Interviewer: The target is a glutaredoxin from Bacilli: MENNILYYSDVCPDTKSFLNELNRLEVRFKSVNITESISNLKEFLAVRDNEAVFNDKKETNQVGIPVLVTEDKEYLFDGEQLRNKFDN

The starting design is a 72-residue minibinder: MSEAERYIRRFIRELERYLEEEARKRGMSPEEVEELLEFLEYMFGDFASSNQFSAEHFKAGFKRFARNFLEE

Here is the predicted structure of the unmutated complex.
Amino acid sequence: MENNILYYSDVCPDTKSFLNELNRLEVRFKSVNITESISNLKEFLAVRDNEAVFNDKKETNQVGIPVLVTEDKEYLFDGEQLRNKFDN
Amino acid sequence: MSEAERYIRRFIRELERYLEEEARKRGMSPEEVEELLEFLEYMFGDFASSNQFSAEHFKAGFKRFARNFLEE
């Protein structure tokens, strides 16, 4: 089974629509709510700070959530990217 | 400045004072408080542009997060 990881926050307005699309596409994933604990926040920031794909997010003052990190290390930020990856 | 922006900025200032005092009482690093507050402001700047942004949900979520932070 794929070990995909969703980084999200329940305060992020985009979370619900992103989750709906993941569920529609039947994607399995582990969830990390980055505002549940400082440990979760630090886990996400380690990814965000070390992956170049987040540079555009940083330059435009965006947190970069929700994001699905796939087992093969793709970073999917919106429904179109989810569909491109998982829609058959 | 919108009403929602004034509301959230006031909340952030109040939370900053509260967290700095409570963290100091508990011997916590001021750096961790600064990191949390910086990220809170960053999240507000990102999320506030959405049509679905709720200042009340944002505030409630960060109050919960701040409580959990202090209980570590």

Where do they meet?

Designer: The binder's second and third helices cover target loops around Val11, Thr35 and Val63, plus a helical stretch from Ile38 to Arg48. All structures and outcomes here are computed, with no experimental confirmation. Each variant is compared with the baseline, the best design so far.

Interviewer: Take Glu32Asp, Met43Leu and Phe47Leu. Binder Glu32 forms a salt bridge with target Lys42, Met43 touches target Thr35 and Val63, and Phe47 meets target Val11, Cys12, Pro13, Val63 and Ile65. A stronger or weaker candidate?

Designer: Much weaker, by prediction. No reliable complex emerges, so the cause is unclear.

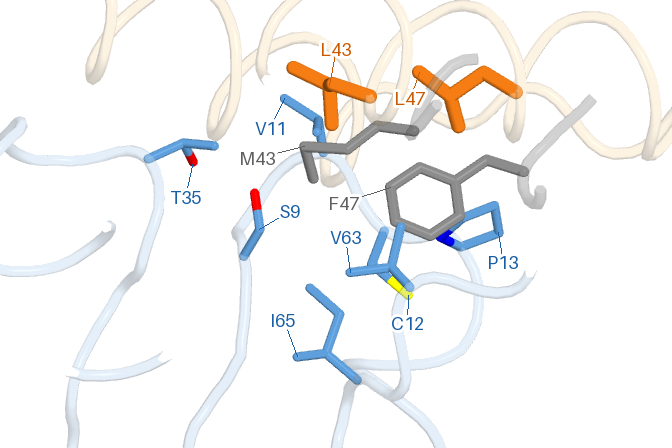
Phe47Leu and Met43Leu, laid onto the earlier pose near target Val11, Pro13 and Val63, with old side chains gray, new ones orange and target residues blue. Throughout, dashed lines are the polar contacts of just the one model drawn; the text counts only contacts that most of the models share.

Interviewer: What about Glu35Ile, Tyr42Leu and Asn51Pro? Binder Glu35 grazes target Lys42, Tyr42 hydrogen-bonds to target Arg48 and lies against target Asn61, Gln62 and Val63, and Asn51 has no stable contact. An improvement?

Designer: Yes, a large predicted improvement, and all three enter the baseline. Leu42 keeps target Asn61 and Val63, Ile35 brushes target Ile38, Leu41, Lys42 and Leu45, and Pro51 stays clear. Nonpolar side chains may suit this largely hydrophobic surface, though no single mutation can take the credit.

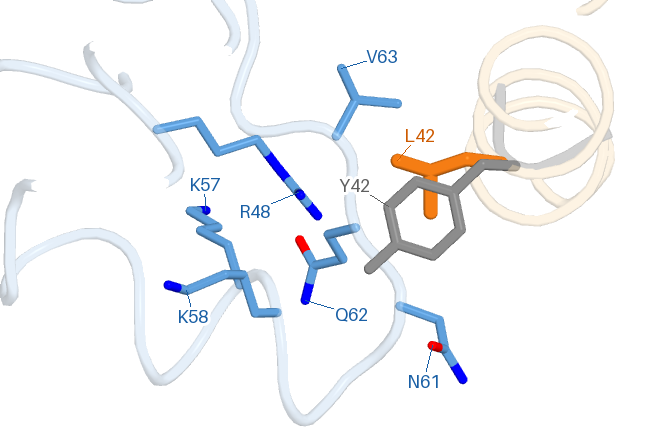
Tyr42Leu beside target Arg48, Asn61 and Val63.

Interviewer: Binder Asp46 rests on target Gln62 and Val63, hydrogen-bonding to the latter's backbone. Is Asp46Ser bad news?

Designer: Yes, predicted binding suffers badly. Serine keeps the hydrogen bond but stops packing against target Val63, and contacts with target Thr35, Ile38 and Leu45 drop away elsewhere. Aspartate's reach or charge probably matters beyond that one bond.

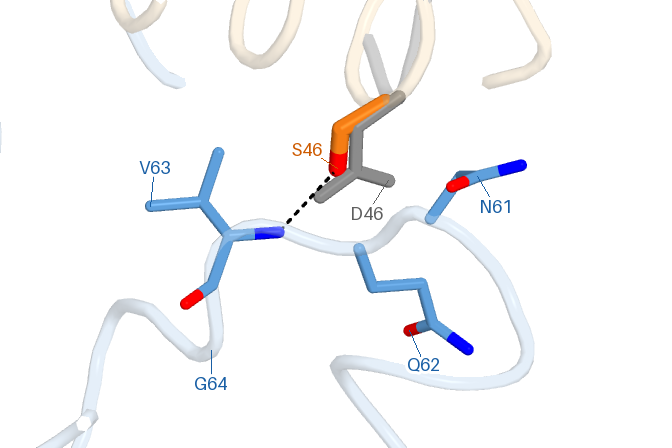
Asp46Ser beside target Gln62 and Val63.

Interviewer: Binder Ser50 sits against target Pro13, while His57 touches target Val11 and hydrogen-bonds to the backbone of target Asp10. Does Ser50Asp with His57Phe outperform the baseline?

Designer: No, it is predicted to underperform by far. Asp50 brings a negative charge near target Asp14, and Phe57 keeps target Val11 but loses the hydrogen bond. Repulsion, the missing bond or both could be responsible.

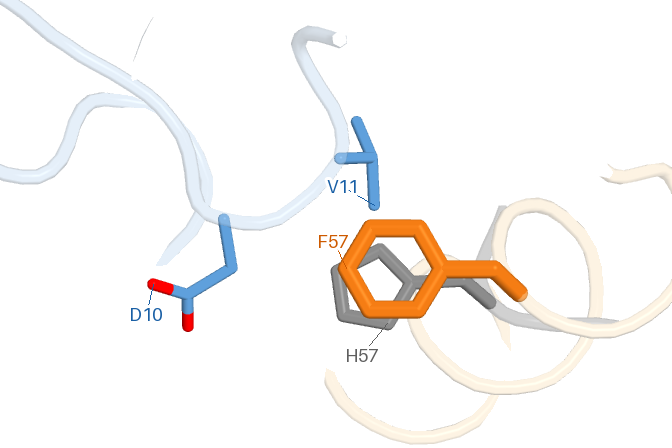
His57Phe beside target Asp10 and Val11.

Interviewer: Should Glu32Arg, Leu42Val and Asn68Phe go into affinity maturation? Binder Glu32 meets target Ile38 and Lys42, Leu42 meets target Asn61 and Val63, and Asn68 hydrogen-bonds to the backbone of target Glu36.

Designer: No, together they severely undermine predicted binding. Arg32 forfeits the salt bridge, Val42 reaches only target Val63, and Phe68 touches target Glu36 without bonding. Losing two polar links is a plausible cause.

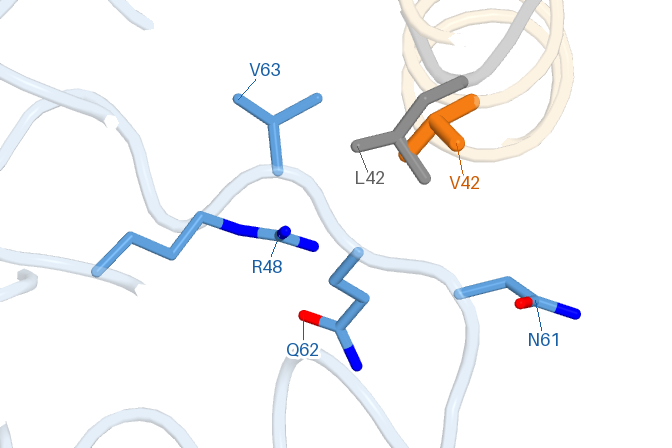
Leu42Val beside target Asn61 and Val63.

Interviewer: Leu42His with Gln52Leu replaces that same leucine and a binder loop residue that skims target Pro13. Stronger or weaker?

Designer: Weaker, the prediction says. His42 hydrogen-bonds to target Arg48 and touches target Asn61, Gln62 and Val63, much as tyrosine does, while Leu52 remains peripheral. The added bond may not repay the cost of partly burying a polar ring, though the two mutations aren't separated.

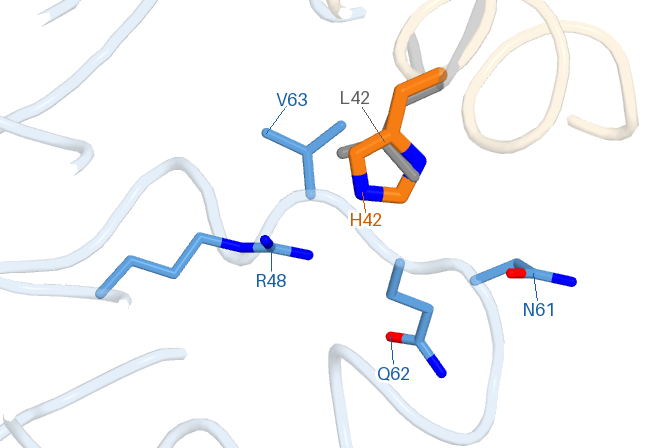
Leu42His beside target Arg48, Asn61, Gln62 and Val63.

Interviewer: Binder Phe47 nestles among target Cys12, Pro13, Val63 and Ile65, and Phe53 lightly touches target Pro13. Is Phe47Met with Phe53Tyr an improvement?

Designer: No, it's a big predicted step backward, with no dependable placement on the target. Flexible methionine may fill that hollow less well than a rigid ring, but tyrosine's added hydroxyl could also be at fault.

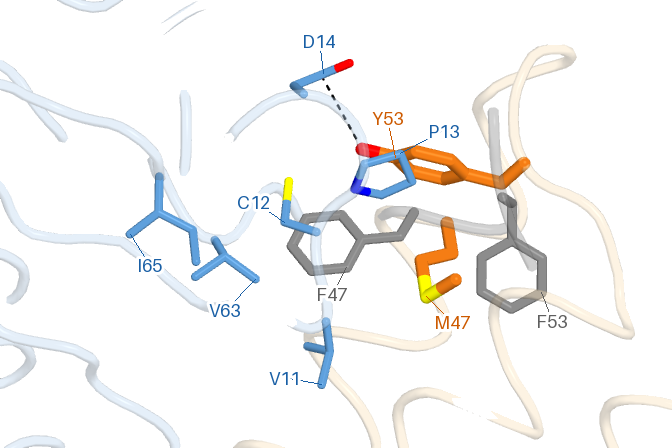
Phe47Met and Phe53Tyr near target Cys12, Pro13 and Ile65.

Interviewer: Back to binder Leu42, against target Asn61 and Val63. Is Leu42Ile alone bad news?

Designer: No, it's neutral for predicted binding, and leucine stays. Isoleucine holds target Val63 but lets go of Asn61, suggesting that the hydrophobic contact is the more important one.

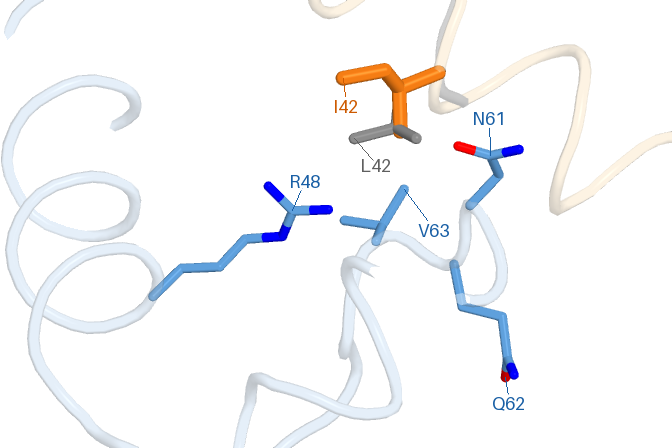
Leu42Ile beside target Asn61 and Val63.

Interviewer: Binder Gly61, in the third helix, hardly reaches target Val11. Does Gly61Thr outperform the baseline?

Designer: Yes, it is predicted to, and it is carried forward. Threonine settles against target Val11 and Thr35, while a few neighbouring contacts rearrange. It probably fills space that glycine leaves empty, and replacing glycine may also steady the helix.

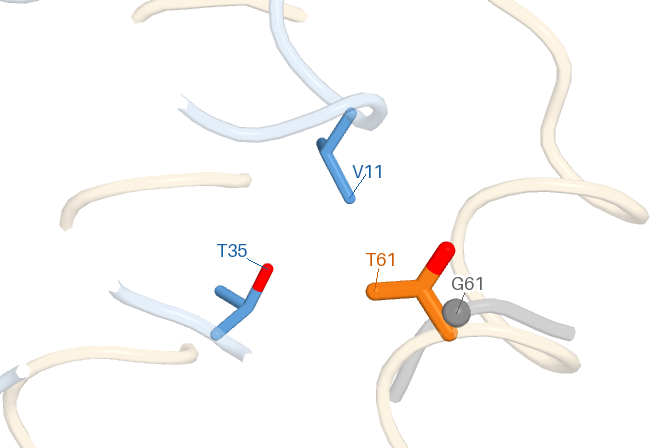
Gly61Thr beside target Val11 and Thr35.

Interviewer: Binder Phe39 covers target Ile34, Leu41 and Val63, Leu42 meets target Asn61 and Val63, and Gln52 skims target Pro13. Should Phe39Ile, Leu42Glu and Gln52Trp go forward?

Designer: No, they are expected to undermine binding heavily, and the complex is too uncertain to read. Shrinking a hydrophobic anchor and putting a charge beside target Val63 are both plausible costs.

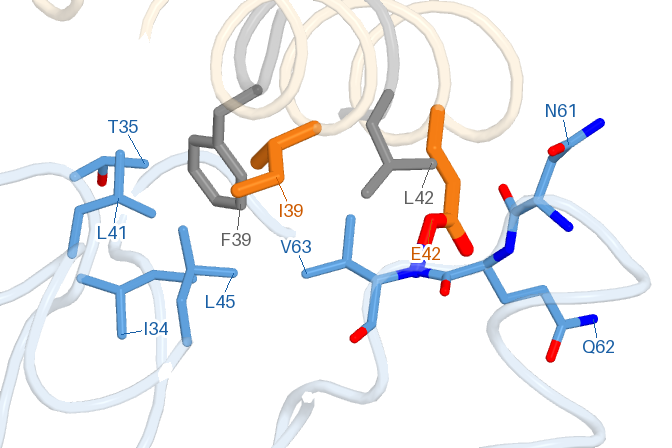
Phe39Ile and Leu42Glu near target Ile34, Leu41 and Val63.

Interviewer: Binder His57 now rests on target Asp10, and the terminal Glu72 grazes target Ser37 and Ile38. Would His57Tyr with Glu72Phe be stronger or weaker?

Designer: Weaker, as modelled. Tyr57 only brushes target Val11, and Phe72 finds no lasting partner. The pair seems to give up the contact with target Asp10 without seating either new ring.

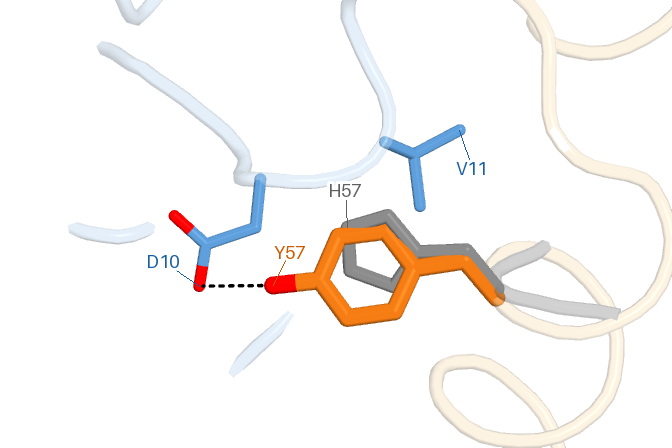
His57Tyr beside target Asp10 and Val11.

Interviewer: Binder Phe53, in a loop, has only glancing contact with target Val11 and Pro13. Is Phe53Ser an improvement?

Designer: No, it's a major step backward in the prediction, leaving no trustworthy arrangement. Such light contacts don't explain that. Perhaps the ring supports the binder's own loop and helix packing.

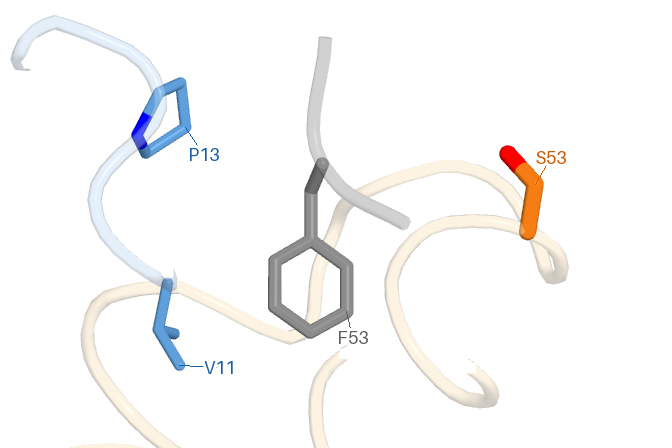
Phe53Ser, laid onto the earlier pose, near target Val11 and Pro13.

Interviewer: Binder Ser50 touches target Pro13, and Thr61 spans target Val11 and Thr35. Is Ser50Asp with Thr61Ile bad news?

Designer: Yes, computed binding suffers greatly. Asp50 again sits near target Asp14, and Ile61 loses target Thr35. A salt bridge gained between binder Arg64 and target Asp10 doesn't rescue it. Charge repulsion is a recurring suspect, though it isn't isolated.

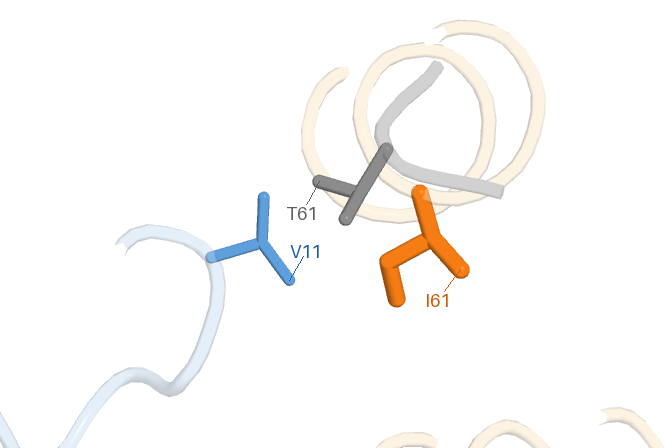
Thr61Ile near target Val11, with the old binder laid onto the new pose.

Interviewer: Consider Asp46Phe, Gln52Val and Glu72Tyr. Binder Asp46 holds the backbone of target Val63, while Gln52 skims target Pro13 and Glu72 grazes target Ser37 and Ile38. Does this variant outperform the baseline?

Designer: No, it falls far short in the prediction, with no convincing fit. Phenylalanine's side chain cannot make aspartate's hydrogen bond and may crowd the site, although the other mutations could contribute.

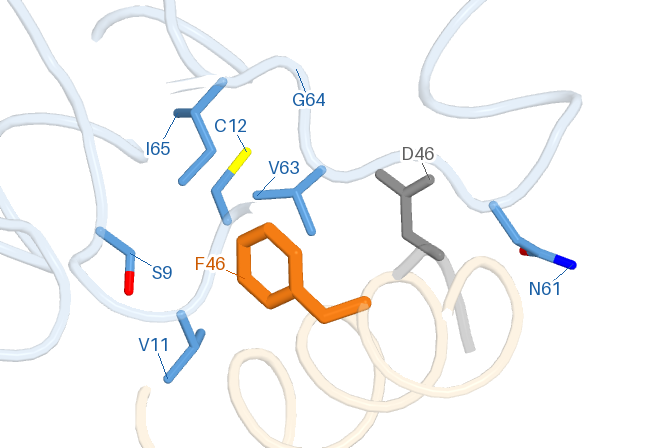
Asp46Phe near target Val63, Gly64 and Ile65.

Interviewer: Do Glu32Arg, Leu42Phe and Phe47Leu belong in affinity maturation? The old residues respectively pair with target Lys42, lie on target Asn61 and Val63, and fill the hollow by target Cys12.

Designer: No, they sharply undermine predicted binding, and the binder's position is unresolved. Arginine could repel target Lys42, and exchanging the ring and the leucine may misfit both spots.

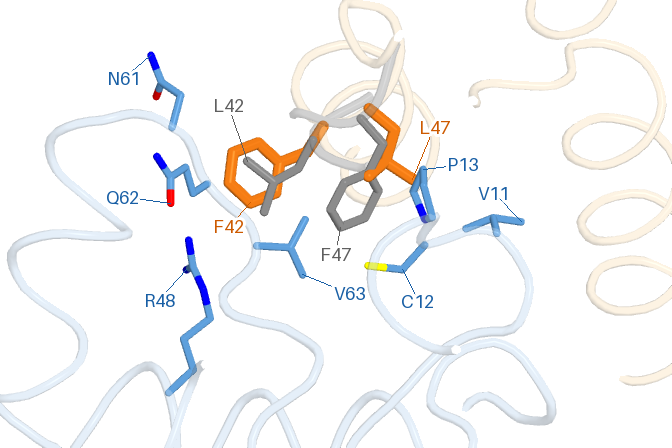
Leu42Phe and Phe47Leu near target Cys12, Pro13, Asn61 and Val63.

Interviewer: Binder Phe69 leans on target Ile38. Would Phe69Trp make a stronger or weaker candidate?

Designer: A weaker one is predicted. Tryptophan touches the same residue and gains no partner, while binder Met43 loses target Ile65. The extra bulk may shift the fit, but the contacts offer little explanation.

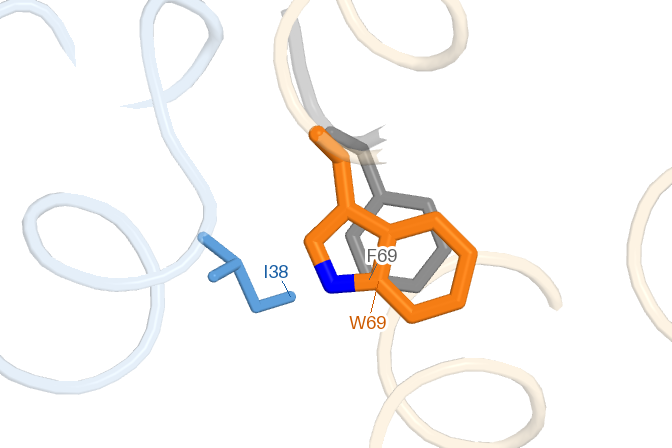
Phe69Trp beside target Ile38.

Interviewer: Binder Phe62 touches target Thr35, and Glu72 still grazes target Ser37 and Ile38. Is Phe62Ala with Glu72Gln an improvement?

Designer: Yes, a predicted improvement, and both join the baseline. Ala62 makes no persistent target contact, Gln72 just brushes target Ile38, and binder Met43 trades target Ile65 for Thr35. Removing the ring may let its neighbours settle, or removing a negative charge may help near target Glu36. Neither effect is isolated.

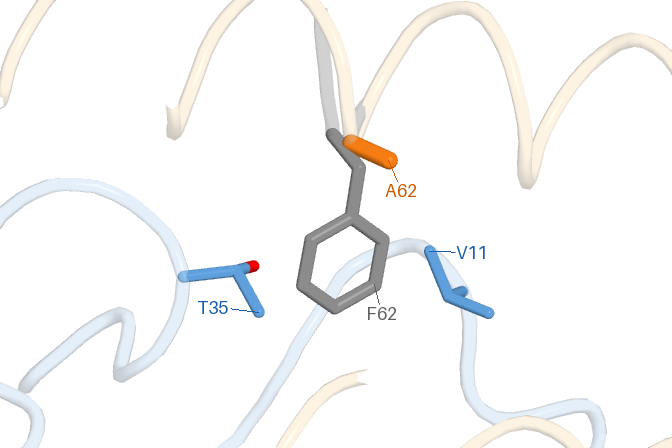
Phe62Ala near target Val11 and Thr35.

Interviewer: Binder Phe47 still meets target Val11, Cys12, Pro13, Val63 and Ile65, with Ser50 also on that proline. Is Phe47Leu with Ser50Asp bad news?

Designer: Yes, predicted binding suffers severely, and no credible complex results. Poorer filling of the hollow and repulsion from target Asp14 would both agree with earlier variants.

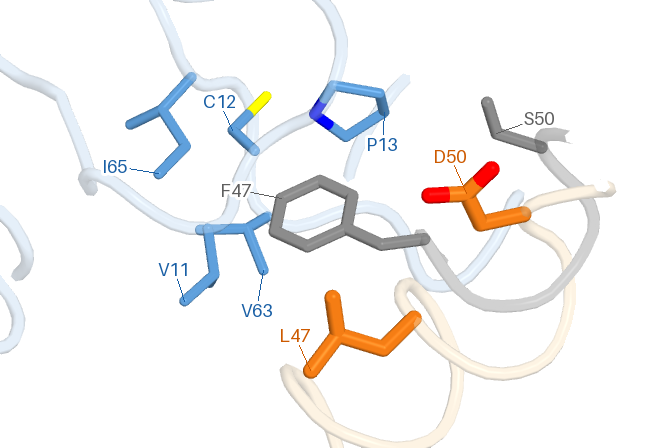
Phe47Leu and Ser50Asp near target Cys12, Pro13 and Val63.

Interviewer: Which design comes out best overall?

Designer: The one carrying Glu35Ile, Tyr42Leu, Asn51Pro, Gly61Thr, Phe62Ala and Glu72Gln. It has a confidently modelled interface and is predicted to bind far better than the start.

Its sequence is: MSEAERYIRRFIRELERYLEEEARKRGMSPEEVEILLEFLELMFGDFASSPQFSAEHFKATAKRFARNFLEQ

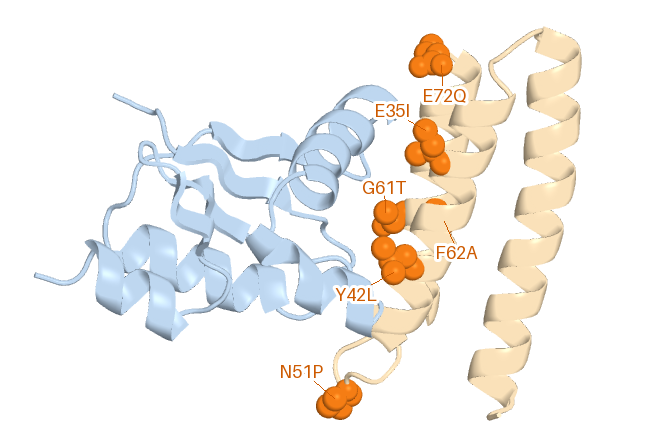
The whole final complex, with the target pale blue, the binder pale orange and side chains that differ from the start as orange spheres.

Interviewer: So what does this target want from a binder?

Designer: The predictions favor a closely fitted hydrophobic face around target Val63, supplied by binder Phe39, Leu42, Met43 and Phe47. Position 42 takes leucine or isoleucine about equally well. Phenylalanine looks best at 47, beside target Cys12 and Pro13, although its replacements always come with other mutations. Binder Ile35, Phe65 and Phe69 cover the patch around target Ile38, and threonine beats glycine at 61, facing target Val11 and Thr35.

Around that face, they favor aspartate at 46, bonded to the backbone of target Val63. The best design also keeps binder Glu32 paired with target Lys42, His57 against target Asp10, and Asn68 bonded to the backbone of target Glu36. Position 62 can be small, at least alongside Gln72.

They argue against serine at 46, tryptophan at 69, and cutting Phe53 down to serine despite its slight contact. Less certainly, because those mutations come in combinations, they disfavor polar or charged side chains at 42 and like charges facing each other: aspartate at 50 near target Asp14, or arginine at 32 near target Lys42.